# Fitting a minibinder to a rhodanese-like domain

The site on this rhodanese-like domain-containing protein from Marivivens posed a problem of mixed chemistry: nonpolar leucine, alanine and methionine lay beside acidic and basic side chains. A binder had to cover the oily surface while leaving the charges either paired or in water.

Target sequence: MFQMLRSAMTPAAPANRVTVQDAIAKSKTDEVVVIDVRDISEIKASGMAEGAVHVPLATLQMKANPSSPECLDVFKSGKPVAVYCAAGGRAGMAVQALQGFGYDAHNIGGFGHWAQAGGPVRR

Starting minibinder, 86 residues: QSKYEKMVEEMKKEIIERLKEKGIEPRNDLVDTMLFLVLVAVQNPKLGKEGFLKYFKEFLKKHASEEERKIIGEIAVEVVEKFLSQ

A model of the two together, with the target as the first chain:
Amino acid sequence: MFQMLRSAMTPAAPANRVTVQDAIAKSKTDEVVVIDVRDISEIKASGMAEGAVHVPLATLQMKANPSSPECLDVFKSGKPVAVYCAAGGRAGMAVQALQGFGYDAHNIGGFGHWAQAGGPVRR
Amino acid sequence: QSKYEKMVEEMKKEIIERLKEKGIEPRNDLVDTMLFLVLVAVQNPKLGKEGFLKYFKEFLKKHASEEERKIIGEIAVEVVEKFLSQ
């Protein structure tokens, strides 16, 4: 599994990258899965992207693993996955793990980037 | 509630306590990063101590100073060892 996935994960050309602006647009048409990997205390303080699924970073290896019975249905959709955290660091780790499972995963930075780009927010 | 979630909370408490003992602020990004990497190591014990530390240090370049990375790496190994013995 990992060998086949690694060979398929040559860094994509920039044209295939999902930016925060792309993720906002795609979220309006249900063409992307948006994941917030922050701790719940951060979400309580700031809110989160409207329509995003909260998957704390620590739970990702179980919740996104296609072989796990606890894999969330949102990961089975075949859609690209856009991940954010507070500043982008944790999202980068999440993207590496998701790419290792074979997902089309993209780091869209922090919650502030989503909000500043005009992404809808809920409390 | 679940056994997995309970283990994650116990690991998180261990990480926070050990960071405080060393005078390192347990910021959310640092704690989440450490917890994620510790969980990966506990779930993949064949990775070994040296493999874990190499992987761990690469990820911490963005979250900690060089001095802090050494202390944080030692804490992470201690937590992995504690939870592998369970």
């Amino acid at each position: 599994m990992f060998q086949m996935l690694r060979s398929a994960m040559t860094p994509a050309a920039p044209a295939n990258r999902v930016t925060v602006q792309d993720a906002i647009a795609k979220s309006k048409t249900d063409e992307v899965v948006v994941i917030d990997v922050r701790d719940i205390s951060e979400i309580k303080a700031s809110g989160m992207a409207e329509g995003a699924v909260h998957v704390p970073l620590a739970t990702l290896q179980m919740k996104a693993n296609p072989s796990s019975p606890e894999c969330l249905d949102v990961f089975k959709s075949g859609k690209p996955v856009a991940v954010y955290c507070a500043a982008g660091g944790r999202a980068g780790m999440a993207v590496q793990a998701l790419q290792g499972f074979g997902y089309d995963a993209h780091n869209i930075g922090g919650f502030g980037h989503w909000a500043q780009a005009g992404g809808p927010v809920r409390r | 509630q679940s056994k997995y979630e309970k283990m994650v909370e116990e690991m998180k408490k261990e990480i926070i306590e050990r960071l405080k003992e060393k005078g390192i602020e347990p910021r959310n990004d640092l704690v989440d990063t450490m917890l994620f990497l510790v969980l990966v190591a506990v779930q993949n014990p064949k990775l070994g101590k040296e493999g874990f530390l190499k992987y761990f240090k690469e990820f911490l370049k963005k979250h900690a100073s060089e001095e802090e990375r050494k202390i944080i790496g030692e804490i992470a190994v201690e937590v992995v060892e504690k939870f592998l013995s369970q």

All structures and effects on binding here were a prediction model's estimates, presumably sensible but never measured. Each candidate was made from the incumbent, the best design so far, and compared with it. Edits always refer to the binder.

## The charged patch and the surface around target Met93

The first candidate, N28G+D32W, changed binder Asn28, which rested against target Glu42, and binder Asp32, which formed a salt bridge with target Arg90. Predicted affinity fell steeply, and no reliable pose emerged. Losing the charge pair was a plausible cause, although glycine could also have loosened the helix.

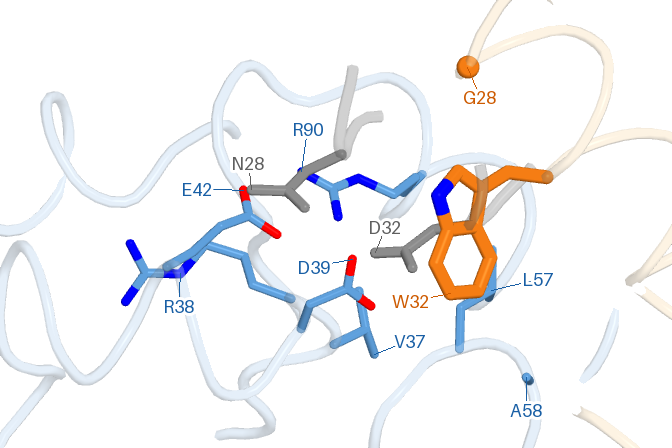
N28G+D32W near target Asp39, Glu42 and Arg90, with old side chains gray, new ones orange and target residues blue. Each close-up shows one of several predicted models, with close polar atoms joined by dashes; the discussion ignores those that don't recur across predictions.

V8A+K12E altered binder Val8, which grazed target Ala58, and binder Lys12, the salt-bridge partner of target Asp39. Computed binding went down sharply. The model could not place the binder with confidence, probably because an attraction had become a repulsion between acids.

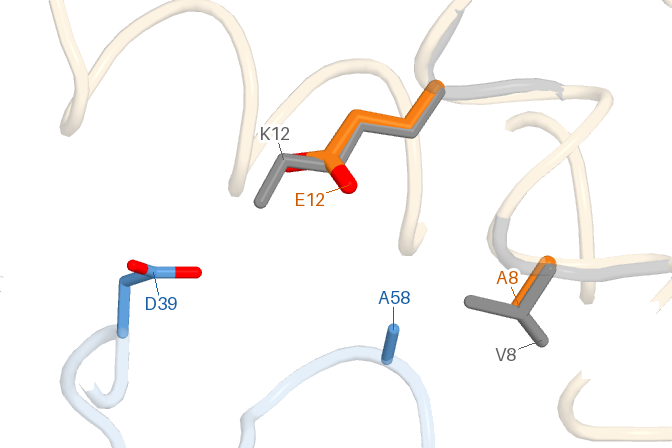
V8A+K12E laid onto the earlier pose, beside target Asp39 and Ala58.

In T33I+L37Q, both original residues lay against target Met93. The prediction was essentially level, and the incumbent stayed. In a shifted pose, binder Ile33 touched target Arg90 and Met93, binder Gln37 had no lasting partner, and binder Tyr55 reached target Gln96. Gains and losses may have cancelled.

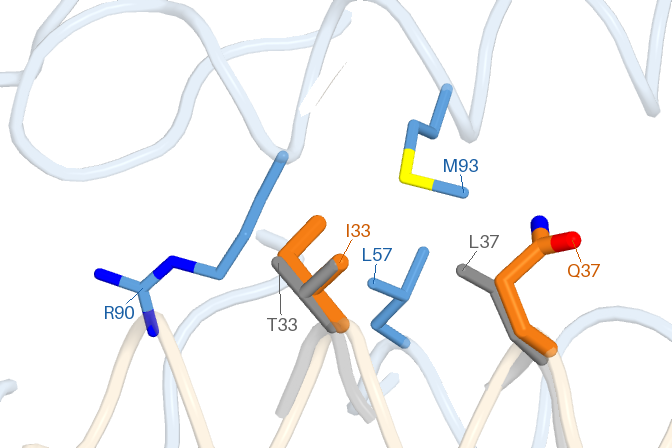
T33I+L37Q with target Leu57, Arg90 and Met93.

V8L+K12Y+F59T replaced the binder residues that met target Ala58, Asp39 and Met93, respectively. This candidate was far less likely to bind, by the model, and its placement was uncertain. Like glutamate, tyrosine could not supply the positive charge of binder Lys12, which suggested a shared cause without isolating it.

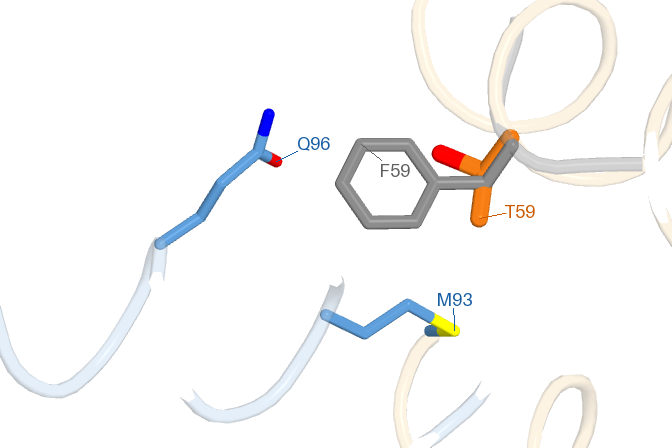
F59T laid onto the earlier pose, near target Met93 and Gln96.

F59Y alone added a hydroxyl to binder Phe59, a neighbor of target Met93. Predicted affinity held about steady, and the edit was not kept. The tyrosine lay against target Met9 instead, perhaps trading one methionine contact for a comparable one.

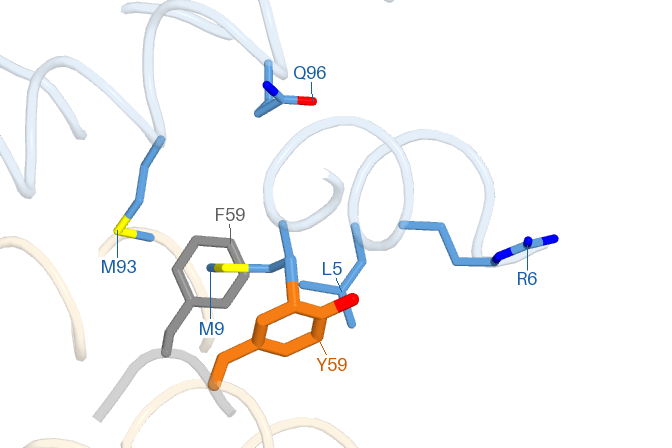
F59Y among target Met9, Met93 and Gln96.

Of the residues replaced in N28H+Y55K+F83Y, only binder Asn28 had a consistent partner, target Glu42. The candidate came out ahead in the prediction and became the incumbent. Binder His28 touched target Asp39 and Glu42 and hydrogen-bonded to target Ser41, while the other new residues made no stable contact. A polar ring plausibly suited this acidic patch, though it was not tested alone. Binder Glu5 also came near the like charge of target Glu70.

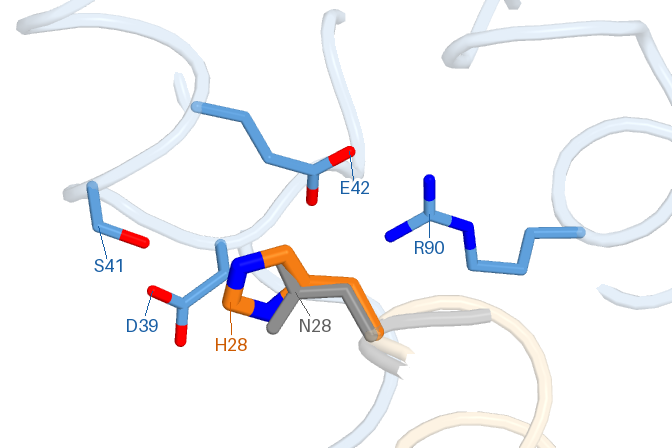
N28H beside target Asp39, Ser41 and Glu42.

K12H+D32V+T33W changed the binder's salt-bridge partners for target Asp39 and Arg90, plus the threonine on target Met93. Computed binding dropped a long way. No dependable pose remained; the missing charge pairs and the bulk of tryptophan were both reasonable suspects.

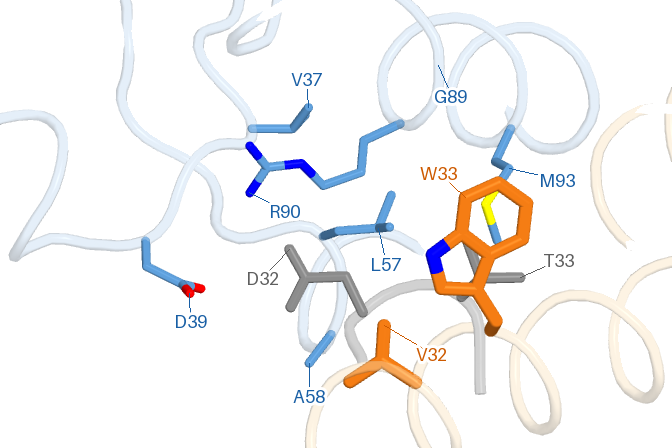
D32V+T33W near target Asp39, Arg90 and Met93.

S2K+F36A involved binder Ser2, which brushed target Glu70, and binder Phe36, seated among target Leu57, Gln61, Met93 and Ala97. The result was a much poorer predicted binder. The pose moved, and binder Ala36 reached only target Leu57. Binder Lys2 had no regular partner, though binder Gln1 hydrogen-bonded to target Glu70. Removing the ring probably left nonpolar surface uncovered.

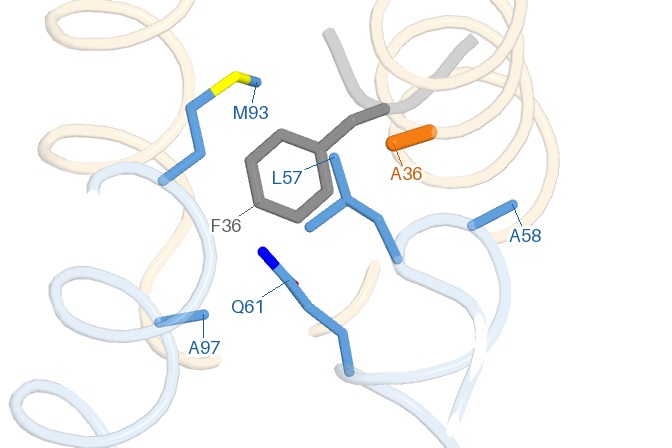
F36A among target Leu57, Gln61, Met93 and Ala97.

S2N+H28L replaced the same serine along with binder His28, which contacted target Asp39, Ser41 and Glu42. Predicted affinity fell. Binder Asn2 made no persistent contact, and binder Leu28 kept only target Glu42. Leucine's side chain cannot hydrogen-bond, so the result fitted a preference for polar chemistry here.

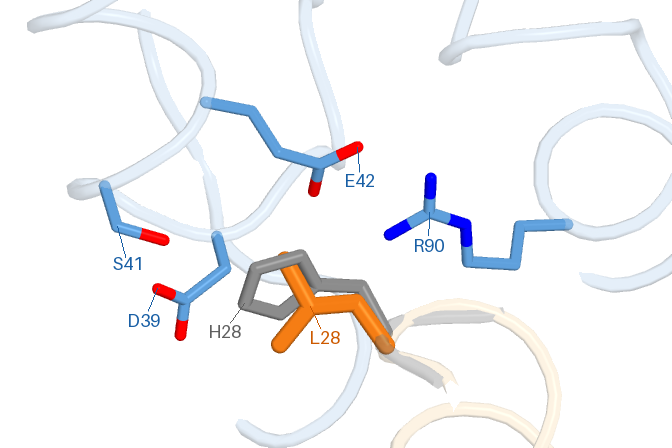
H28L beside target Asp39, Ser41 and Glu42.

## Binder helix 3 and the face of helix 2

K49A+G51K changed two helix 3 residues with no regular hold on the target. Computed binding went up, and both edits were carried forward. In a shifted pose, binder Lys51 lay against target Gln96 and made a backbone hydrogen bond to it. Binder Phe52 also met that glutamine, binder Leu47 reached target Phe101, and binder Phe36 gained a backbone hydrogen bond to target Gln61, while binder Phe59 left target Met93. The benefit may have come from this broader reseating.

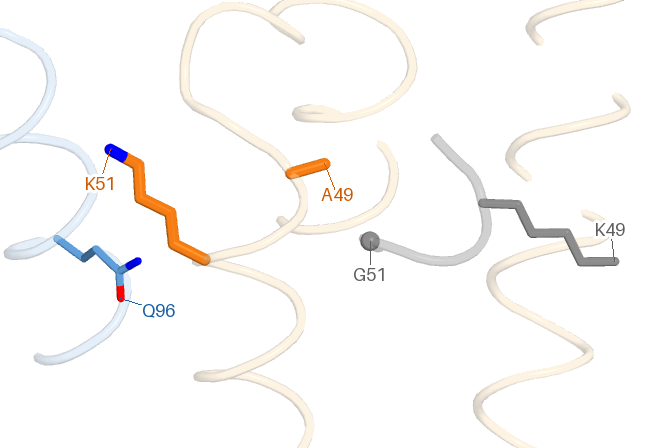
K49A+G51K near target Gln96, with the old binder laid onto the new pose.

L35F enlarged binder Leu35, which sat on target Ala58. It came out behind in the prediction. The ring kept that contact, and other binder residues gained packing on target Leu57, Leu60 and Ala97. However, binder Leu39 left target Ala58 and binder Lys51 lost its hydrogen bond, suggesting that the bulk disturbed the fit elsewhere.

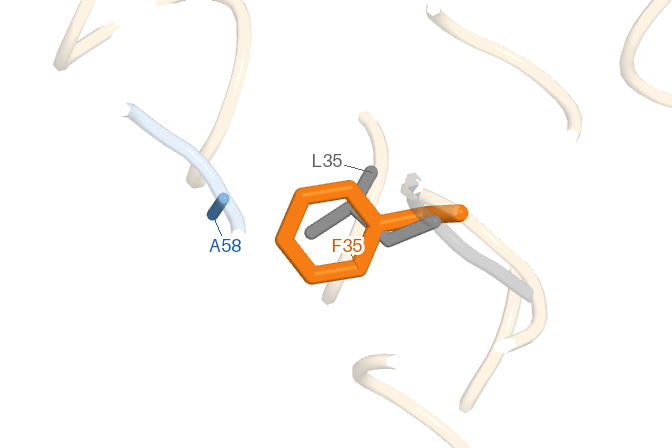
L35F next to target Ala58.

T33Q+F36P replaced binder Thr33, on target Met93, and the binder ring that spanned target Leu57, Gln61, Met93 and Ala97. Binding became far less likely, by the model, with no trustworthy pose. Proline lacks both the ring's reach and the backbone hydrogen that a helix needs, so it could have harmed packing and fold together.

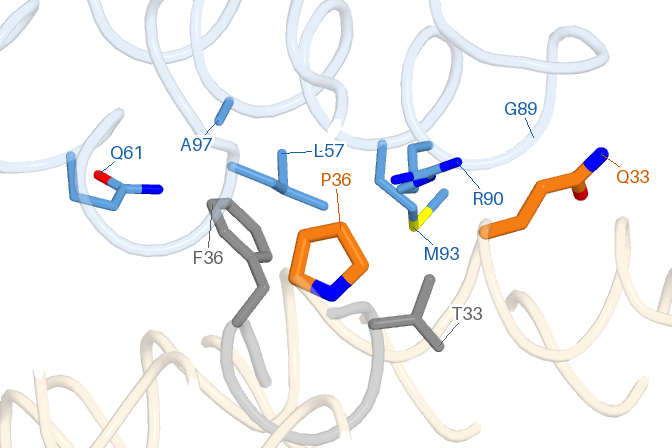
T33Q+F36P with target Leu57, Gln61, Met93 and Ala97.

D32E lengthened the binder acid paired with target Arg90 by one carbon. Predicted affinity fell greatly. Binder Glu32 lost the salt bridge and hydrogen-bonded to the backbone of target Ala58, while staying near the negative target Asp39. Binder Phe36 and Lys51 lost packing on target Gln61 and Gln96, respectively, though binder Asn44 gained a hydrogen bond to target Asn65. Because charge was unchanged, side-chain length evidently mattered.

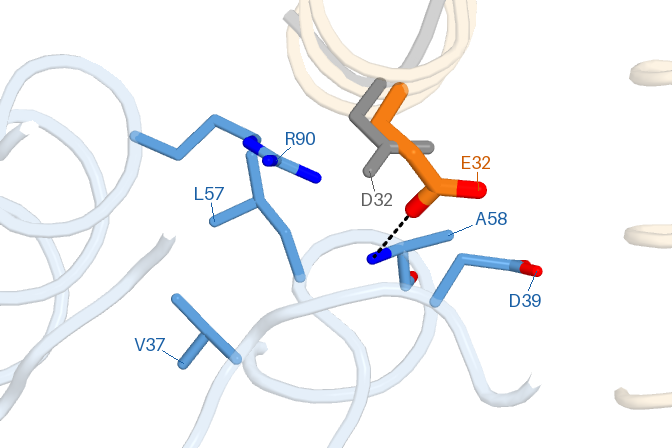
D32E among target Asp39, Ala58 and Arg90.

D32E+F36D+L39G altered that same acid, the binder's central ring, and the leucine resting on target Ala58. The candidate finished far behind in the prediction and had no convincing pose. Beyond the known cost of D32E, stripping two nonpolar side chains likely weakened the face of helix 2.

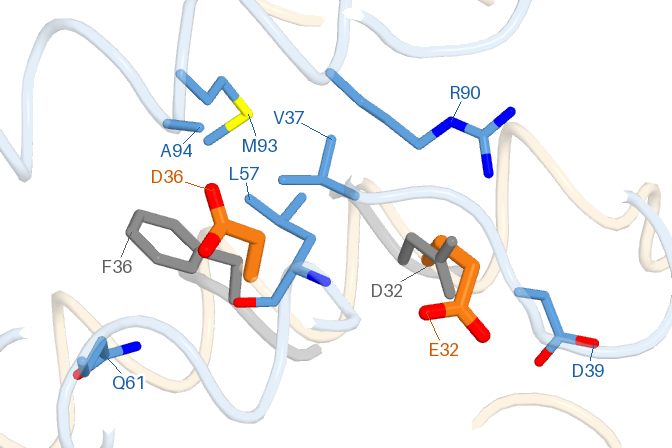
D32E+F36D laid onto the earlier pose, near target Leu57, Arg90 and Met93.

F36D+K55L changed the central ring and binder Lys55, which by then lay against target Gly92 and Met93. Computed binding went down heavily. The pose was unresolved even with binder Asp32 intact. Burying a carboxylate against nonpolar groups costs it its water, a likely problem here, although K55L could have contributed.

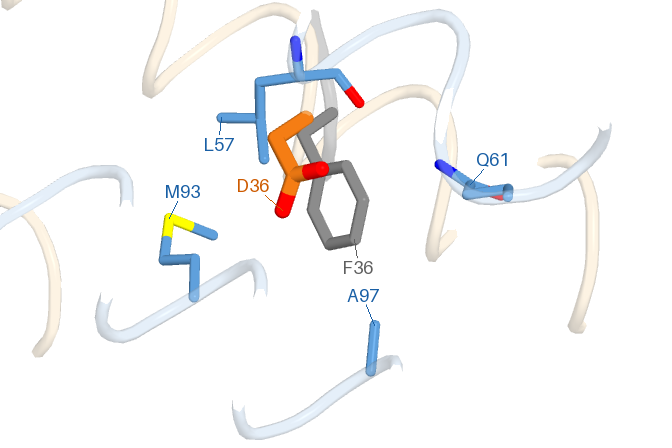
F36D laid onto the earlier pose, among target Leu57, Gln61, Met93 and Ala97.

E5R+D32E+L39M replaced the binder acids then paired with target Lys63 and Arg90, and the leucine on target Ala58. This was a far poorer predicted binder. Binder Arg5 found no stable partner, binder Met39 only skimmed target Gln61, and binder Lys51 lost its packing on target Gln96. Binder Glu32 did pair with target Arg90 this time, so that bridge alone was apparently insufficient.

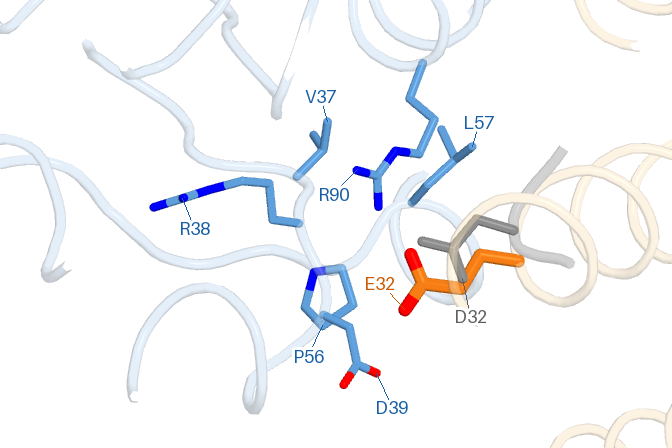
D32E beside target Asp39, Leu57 and Arg90.

Y4L+H28P+F36L changed binder Tyr4, which touched target Met62 and hydrogen-bonded to the backbone of target Ala58, along with the histidine at the acidic patch and the central ring. Predicted affinity fell severely. The hydrogen bonds at all three positions disappeared. Binder Leu4 kept target Met62, binder Pro28 kept target Glu42, and binder Leu36 reached only target Leu57 and Met93. Nonpolar character alone seemed a poor substitute for the rings' reach and polar groups.

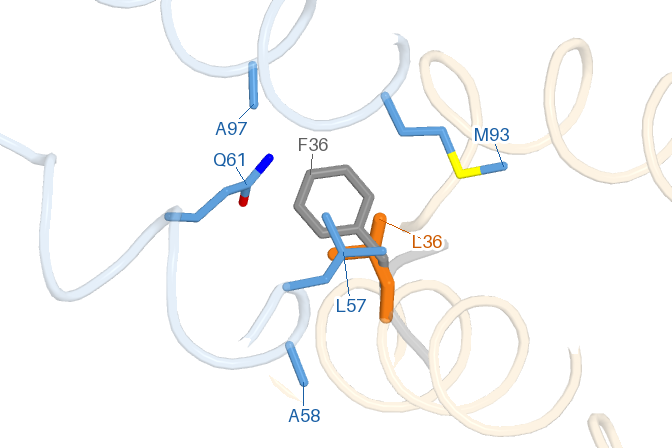
F36L among target Leu57, Gln61, Met93 and Ala97.

## The binder loop and the rim beside target Ala58

L47E put an acid in place of the binder loop leucine that touched target Phe101. The candidate was more likely to bind, by the model, and became the incumbent. Binder Glu47 had no enduring contact, binder Phe36 lost its backbone hydrogen bond, and binder Lys51 lost its packing on target Gln96. These contacts did not explain the gain.

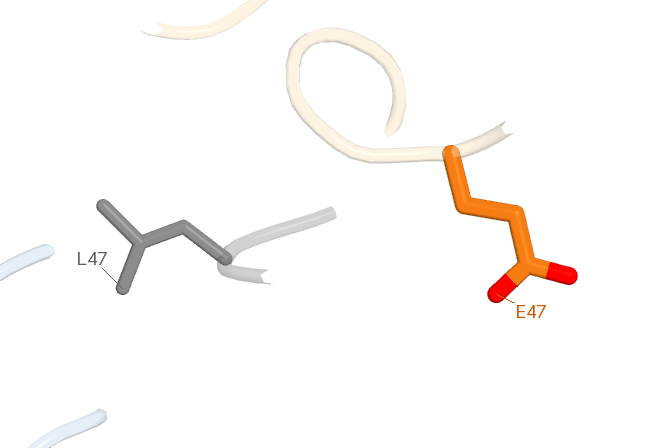
L47E with the old binder laid onto the new pose and no target residue close enough to draw.

L35A+E50S trimmed binder Leu35, on target Ala58, and binder Glu50, which had no settled partner. Predicted affinity rose, and both edits were kept. Binder Ala35 only grazed target Ala58, while binder Asp32 gained contact with target Leu57. Given the result with phenylalanine, less bulk at position 35 may have let the helix seat better, though E50S could have shared the credit.

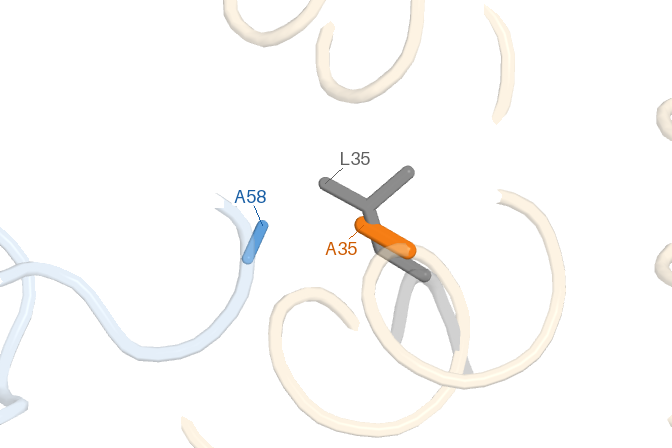
L35A next to target Ala58.

## The whole interface

That candidate was the best overall and a far better predicted binder than the start. It carried N28H+L35A+L47E+K49A+E50S+G51K+Y55K+F83Y, and its interface was modelled with confidence.

Final sequence: QSKYEKMVEEMKKEIIERLKEKGIEPRHDLVDTMAFLVLVAVQNPKEGASKFLKKFKEFLKKHASEEERKIIGEIAVEVVEKYLSQ

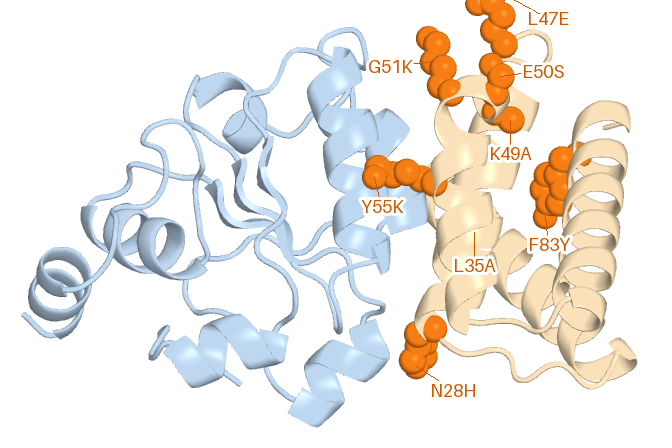
The final complex, with the target pale blue, the binder pale orange and side chains that differ from the start as orange spheres.

The predictions favored phenylalanine at binder position 36, covering target Leu57, Gln61, Met93 and Ala97. At the charged patch, they favored a short aspartate at binder position 32 for target Arg90, lysine at 12 for target Asp39, and histidine at 28 for target Ser41 and its acidic neighbors. Around this core, binder Tyr4, Val8 and Leu39 met target Ala58, binder Glu5 paired with target Lys63, and binder Lys51, Phe52 and Lys55 gathered at target Gln96. A small side chain appeared to suit binder position 35.

The clearest binder changes to avoid, each tested alone, were glutamate at 32 and phenylalanine at 35. Combined edits also argued, less directly, against removing the charge at 12, placing a residue without a polar side chain at 28, or replacing the ring at 36 with anything smaller, charged or helix-breaking.